The starting design was a 91-residue minibinder whose first strand lay alongside a strand of its target, the UPF0102 protein GX138_04760 from a Bacillota bacterium.

Target sequence: MKDRKSLGRYGENEAINYLENNDYIIRERNFLTPMGEIDIIAEKNNEIVFVEVKARSSFAYGEAYLSVGAKKKQKYRLMALFYIQNKFYQEPAYRFDIISILLDKRKERVVSLDHYKNAYV

Starting binder sequence: MSVLRKFLAEFRQFIAYLRKTKRKAKPGTPTFLNTRLFEDEDGKKYRQDQEALDFTDKDGKKKRRYRATLYDNKTNEVLDELEEDEDLDDQ

Co-folded model of the target and the binder:
Amino acid sequence: MKDRKSLGRYGENEAINYLENNDYIIRERNFLTPMGEIDIIAEKNNEIVFVEVKARSSFAYGEAYLSVGAKKKQKYRLMALFYIQNKFYQEPAYRFDIISILLDKRKERVVSLDHYKNAYV
Amino acid sequence: MSVLRKFLAEFRQFIAYLRKTKRKAKPGTPTFLNTRLFEDEDGKKYRQDQEALDFTDKDGKKKRRYRATLYDNKTNEVLDELEEDEDLDDQ
């Protein structure tokens, strides 16, 4: 990638377009917590959806980020709870998704987008 | 290469990935759900929805069902569907 920061924002914009086209409501972008940053917070069907956006290098399934250990799962739970405790009186239903984007070799357009629902099951 | 051959190849890769991962879920709850958007050589846009579901059959054998649906992403027309069951107890 020529410019990872610029391509990262492009990937996040494409993920947001995808989510909005699939009836998700975007609540937050780049939401900062003491434990890290949540790329996208969305809502659909009375469920809060925390989304991480990743770039991938091929059409293959099984990128390392889909194999999340217990430590990283706990980190994501803490980030979600930080958001929820500040926004909701009662804890809503929530889940974690990953959107993985493949750019063409010139890094100028999205060739493929994967949406992994409930990635931390 | 035809989109249907690509669809089958993607389905096989999905199954191969899940065989390696040891992901666990409660029976009746999807072990994996994903949507893949992609284009063919002419720029036509497709959507592939895939899932894996673990269950116990009536004989008490543990199984995994893989399903995939291919859509024209512009029209939402279903272009093809694939399903495959796998015995979990034998391996």

Binder Leu33, Thr35 and Leu37 formed backbone hydrogen bonds with target Lys117, His115 and Leu113, respectively. Between them, binder Asn34 rested on target Tyr116, and binder Arg36 formed a salt bridge with target Asp114. From the binder's first helix, Gln13 and Tyr17 leaned on target Tyr61. All structures and binding outcomes here were computed, and none was measured experimentally. Each round modified the best design so far, called the template.

In round 1, E10Q+N34D gave much lower predicted affinity. Binder Glu10 had grazed target Tyr61 and binder Asn34 had contacted target Tyr116, but the variant could not be placed reliably. A carboxylate at position 34 may have been repelled by target Asp114, although neither substitution was tested alone.

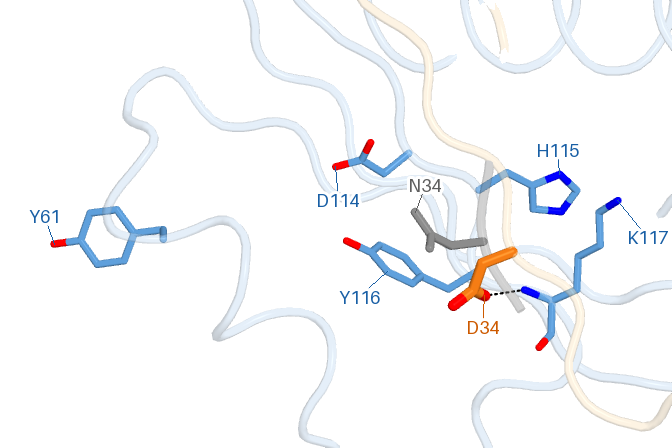
N34D near target Asp114 and Tyr116, with the old side chain gray, the new one orange and target residues blue. Only one of the repeated predictions is pictured each time, with dashes for its possible hydrogen bonds; some don't hold up in repeat predictions, and the text doesn't count them.

Round 2 introduced L33V+R36Y, and the modelled interaction became far weaker, with no dependable binding mode. Valine shortened a side chain that had lain against target Lys117, while tyrosine removed the charge that had paired with target Asp114. Either loss could have been responsible.

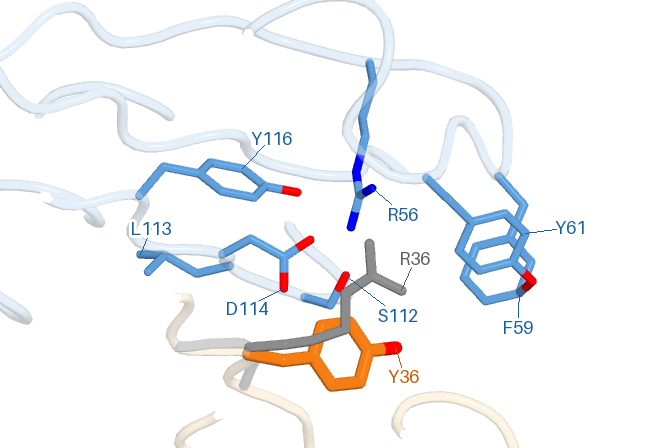
R36Y among target Arg56, Phe59, Tyr61 and Asp114.

R36I+L37I, in round 3, scored below the template. The pair removed the salt-bridging arginine and reshaped the side chain that had packed against target Tyr18 and Leu113. The resulting pose was too uncertain to reveal new contacts.

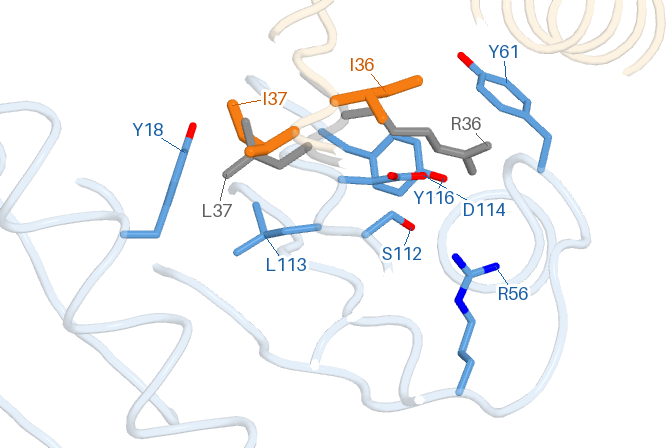
R36I+L37I near target Tyr18, Leu113 and Asp114.

In round 4, F38H+E39D was computed to be highly unfavorable. Binder Phe38 had only brushed target Val111 and Ser112, whereas binder Glu39 had formed a salt bridge with target Arg109. The shorter aspartate might not have reached that partner, but no reliable complex was available to show this.

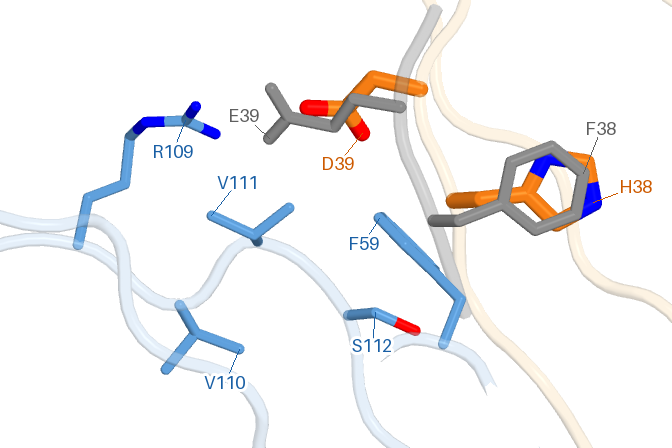
F38H+E39D beside target Arg109, Val111 and Ser112.

Round 5 tested R36Y alone, which was predicted to be very harmful. Besides pairing with target Asp114, binder Arg36 had contacted target Phe59 and Tyr61 and hydrogen-bonded to the Phe59 backbone. Tyrosine left the binder without a settled position, suggesting that a flexible, positive side chain suited this site despite the nearby target Arg56.

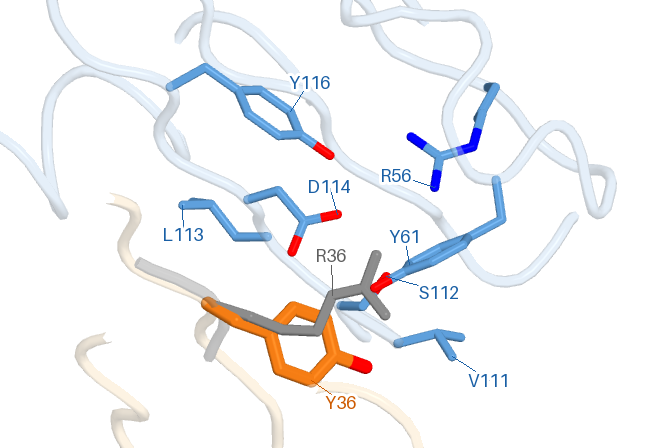
R36Y with target Arg56, Tyr61 and Asp114.

Predicted affinity was essentially unchanged by Q13D+F38Y in round 6. Binder Asp13 lay against target Tyr61 as the glutamine had, and binder Tyr38 made only a glancing contact with target Val111. The starting design remained the template.

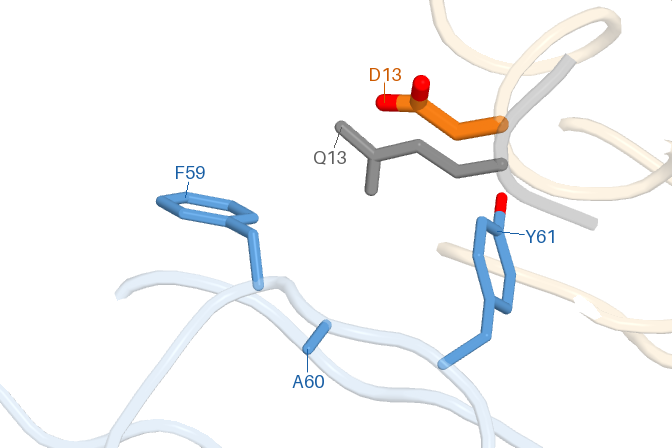
Q13D beside target Phe59, Ala60 and Tyr61.

Round 7 combined Y17A+N34H; predicted affinity was higher, and the variant became the template. Binder His34 kept the contact with target Tyr116 and added packing and a hydrogen bond to target Asp114, plausibly because imidazole offers both a flat ring and a donor. In the helix, binder Tyr17 had covered target Tyr61, Gly62 and Leu66, whereas alanine only skimmed Ala64 and Leu66. Binder Phe32 also left target Tyr116, binder Arg36 lost its Phe59 hydrogen bond and Tyr61 packing on the target, and binder Glu10 came near the like-charged target Asp114. Histidine may have outweighed these costs, but its contribution was not isolated.

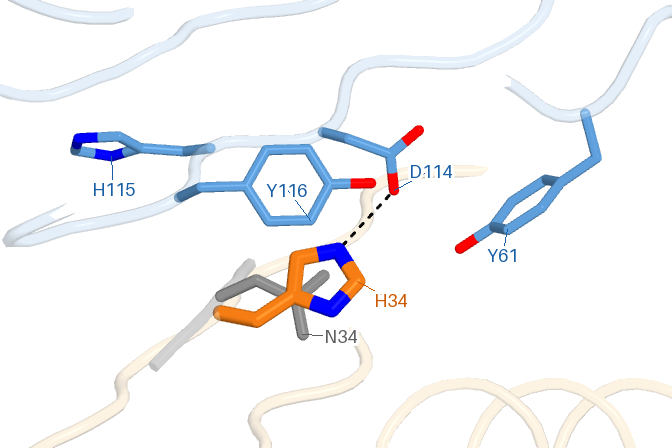
N34H with target Tyr61, Asp114, His115 and Tyr116.

With R36N in round 8, the modelled interaction was much weaker. Asparagine is neutral and too short to reproduce the arginine's reach toward target Asp114, and no credible pose emerged. Polarity alone was apparently insufficient here.

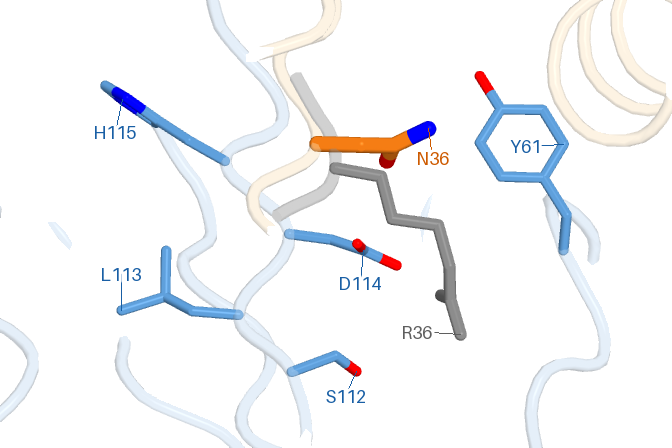
R36N near target Ser112, Leu113 and Asp114.

Round 9, F14Y+R36T, scored far below the template. Binder Phe14, in the first helix, had made no persistent target contact, and the variant's placement was unresolved. Loss of the binder Arg36 salt bridge was the likelier cause, though the added tyrosine hydroxyl could have contributed.

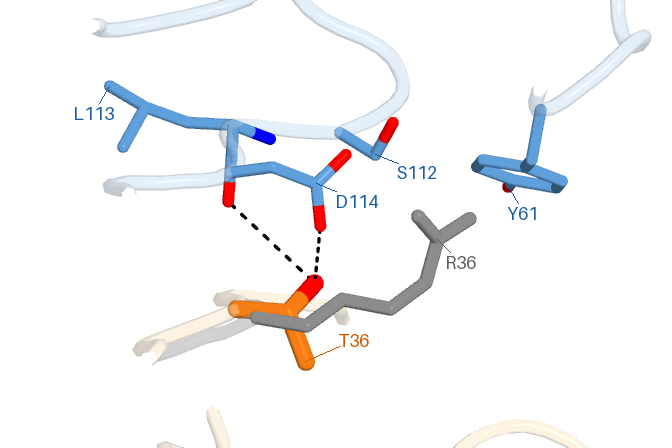
R36T near target Tyr61, Ser112 and Asp114.

In round 10, L18V+R36Q was computed to be strongly unfavorable. Binder Leu18 had made only marginal contact with target Leu66. Glutamine at position 36 retained some of the arginine's length but not its charge, and the lack of a well-defined complex again suggested a need for the salt bridge.

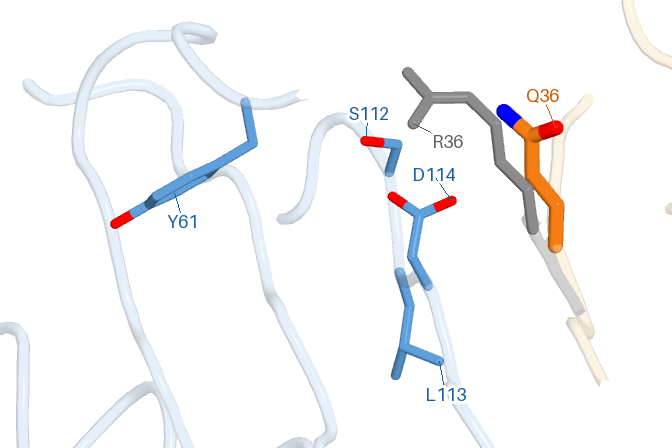
R36Q alongside target Ser112, Leu113 and Asp114.

L37I alone, in round 11, was predicted to be harmless but offered no gain and was not kept. Binder Ile37 preserved the contact with target Tyr18 and the backbone hydrogen bond to target Leu113, while no longer packing against the latter. This tolerance pointed to R36I as the liability in round 3, albeit on a different template.

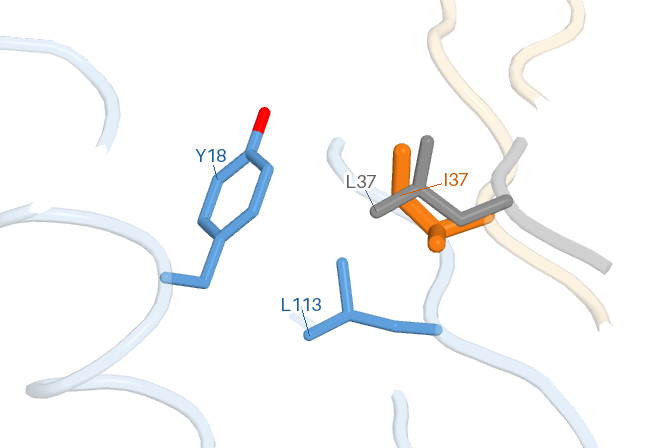
L37I with target Tyr18 and Leu113.

Round 12 brought R23E+F38M, and predicted affinity was far lower. Binder Arg23, in a loop, had hydrogen-bonded to the backbone of target Asn118, while binder Phe38 had been peripheral. Glutamate cannot replace arginine as a donor, which may explain the result, but the variant had no trustworthy pose and the two effects were not separated.

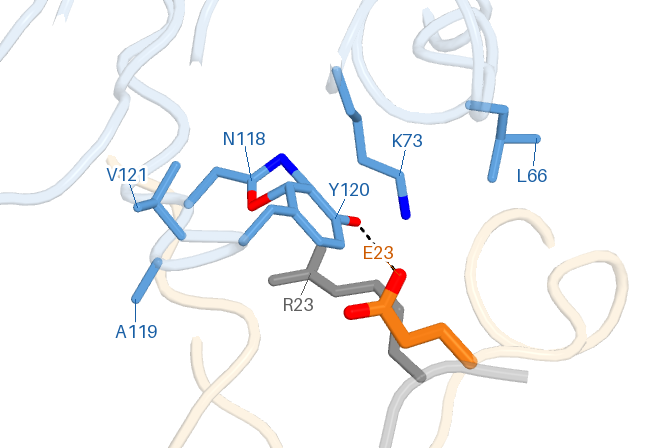
R23E near target Leu66, Asn118, Ala119 and Val121.

E10I+Q13I scored level with the template in round 13 and was not adopted. Binder Ile10 removed a negative charge near target Asp114 and lightly touched target Tyr61, against which binder Ile13 packed as glutamine had. Relieving the apparent repulsion brought no net benefit in this pair.

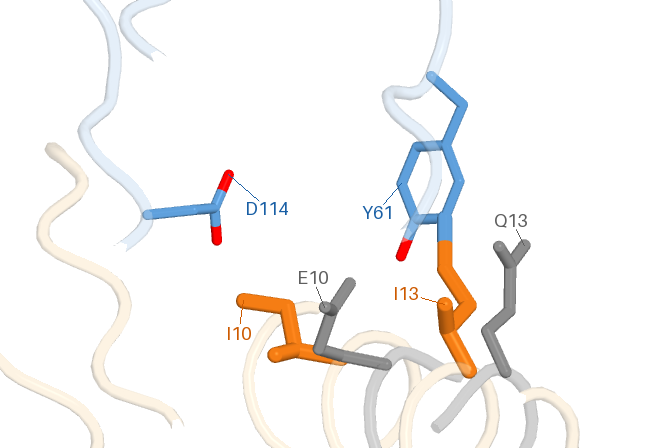
E10I+Q13I with target Tyr61 and Asp114.

In round 14, R23K+H34M was computed to be neutral, leaving the template as it was. Binder Lys23 lost the hydrogen bond to target Asn118, and binder Met34 packed against target Tyr61, Asp114 and Tyr116 without the histidine's hydrogen bond. New packing by binder Phe14, Lys20 and Phe32, on target Tyr61, Glu63 and Leu66 respectively, may have compensated.

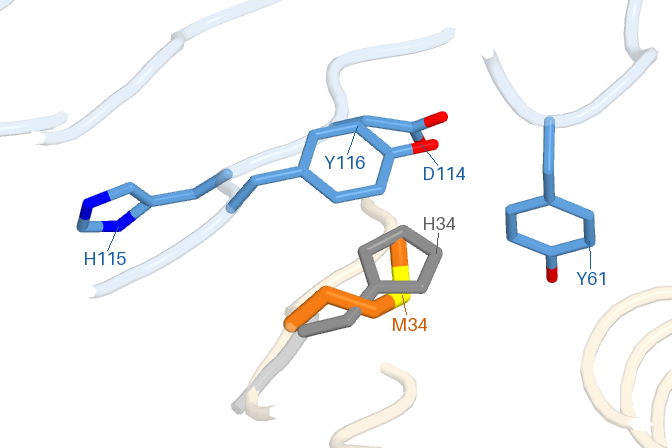
H34M among target Tyr61, Asp114 and Tyr116.

The modelled interaction weakened with R23K+H34F in round 15. Binder Phe34 contacted the same target residues as methionine had, and the same hydrogen bonds were missing. Because both rounds shared R23K, the difference implicated phenylalanine, whose rigid, nonpolar ring may have fitted less well beside target Asp114 than a flexible chain.

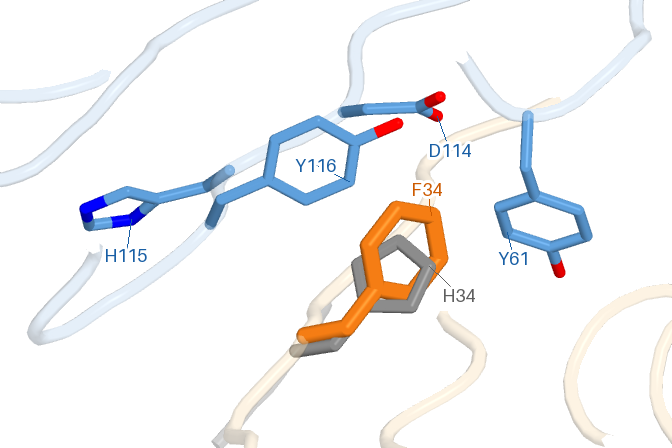
H34F among target Tyr61, Asp114 and Tyr116.

Round 16 made the single substitution F32L, which gave much higher predicted affinity and was carried forward. Binder Phe32, on the first strand, had lacked a stable target contact in the template, whereas leucine packed against target Lys117. The smaller aliphatic side chain may have sat more easily along the lysine's hydrocarbon stem, supporting that end of the strand pairing.

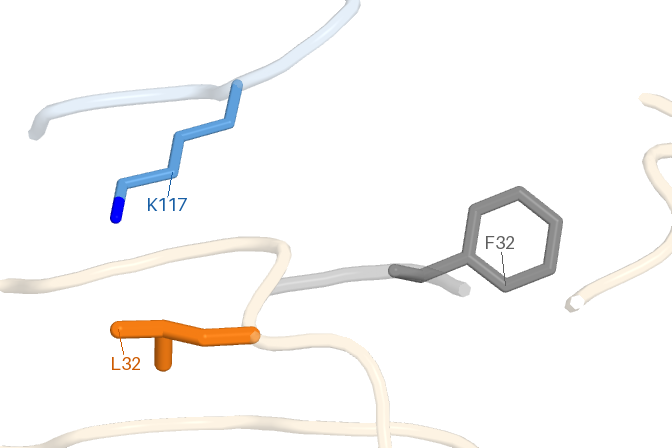
F32L beside target Lys117, with the old binder superimposed on the new pose.

In round 17, Q13I+F14V scored above the template and replaced it. In the preceding model, binder Gln13 and Phe14 had contacted target Tyr61 and Tyr65, respectively; neither replacement touched the target consistently. Binder Arg23 gained a hydrogen bond to the backbone of target Ala119, while binder Leu32 lost its packing on target Lys117. These contacts did not readily explain the gain.

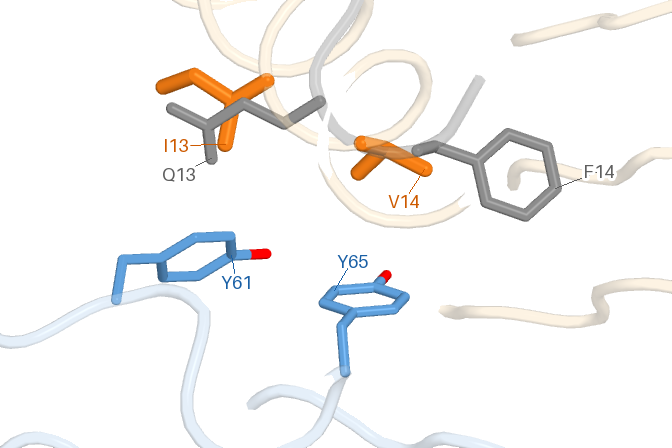
Q13I+F14V with target Tyr61 and Tyr65.

T35V+Y66F, in round 18, was predicted to be severely harmful. Binder Val35 kept the backbone hydrogen bond to target His115, and position 66, on the binder's third strand, had no lasting target contact before or after. Binder Arg23 and Leu32 even gained contacts with target Lys117, so the interface did not account for the drop. Each substitution deleted a hydroxyl that might have supported the binder's own structure.

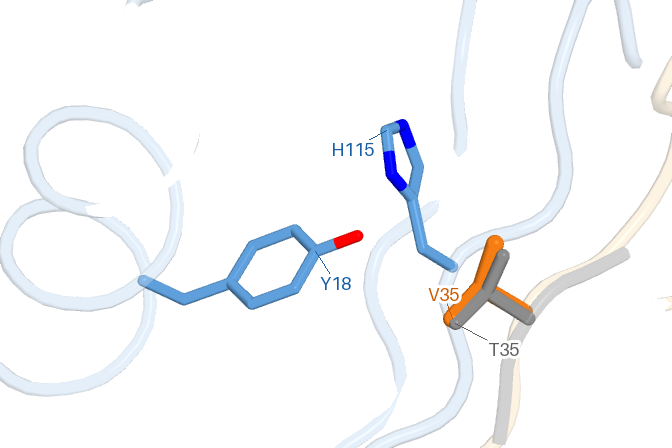
T35V near target Tyr18 and His115.

The best design came from round 17, carried Q13I+F14V+Y17A+F32L+N34H, and scored far above the starting design, with a confidently predicted interface.

Final binder sequence: MSVLRKFLAEFRIVIAALRKTKRKAKPGTPTLLHTRLFEDEDGKKYRQDQEALDFTDKDGKKKRRYRATLYDNKTNEVLDELEEDEDLDDQ

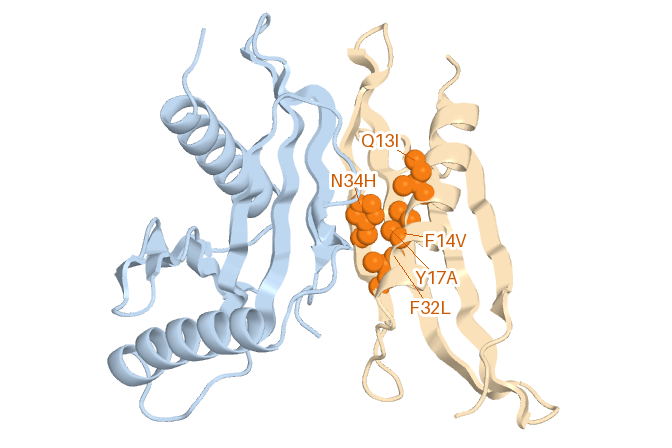
The final complex, with the target pale blue, the binder pale orange and side chains that differ from the start as orange spheres.

Overall, the predictions favored a binder that paired its backbone at positions 33, 35 and 37 with target Lys117, His115 and Leu113, and engaged target Asp114 from positions 34 and 36. Arginine at 36 was the clearest preference, since every variant lacking it scored lower; in the final model it also hydrogen-bonded to target Ser112. Histidine at 34 supplied a hydrogen bond and packing on target Tyr116, while methionine was tolerated there alongside R23K. Leucine was strongly favored over phenylalanine at 32, and either leucine or isoleucine at 37 covered target Tyr18. Binder Arg23 held the target backbone at Asn118 and Ala119, whereas aromatic side chains at helix positions 14 and 17 were dispensable. The predictions disfavored phenylalanine at 34 and, on the weaker evidence of paired substitutions, acidic residues at 23 or 34, F38H+E39D, and joint removal of the binder's Thr35 and Tyr66 hydroxyls.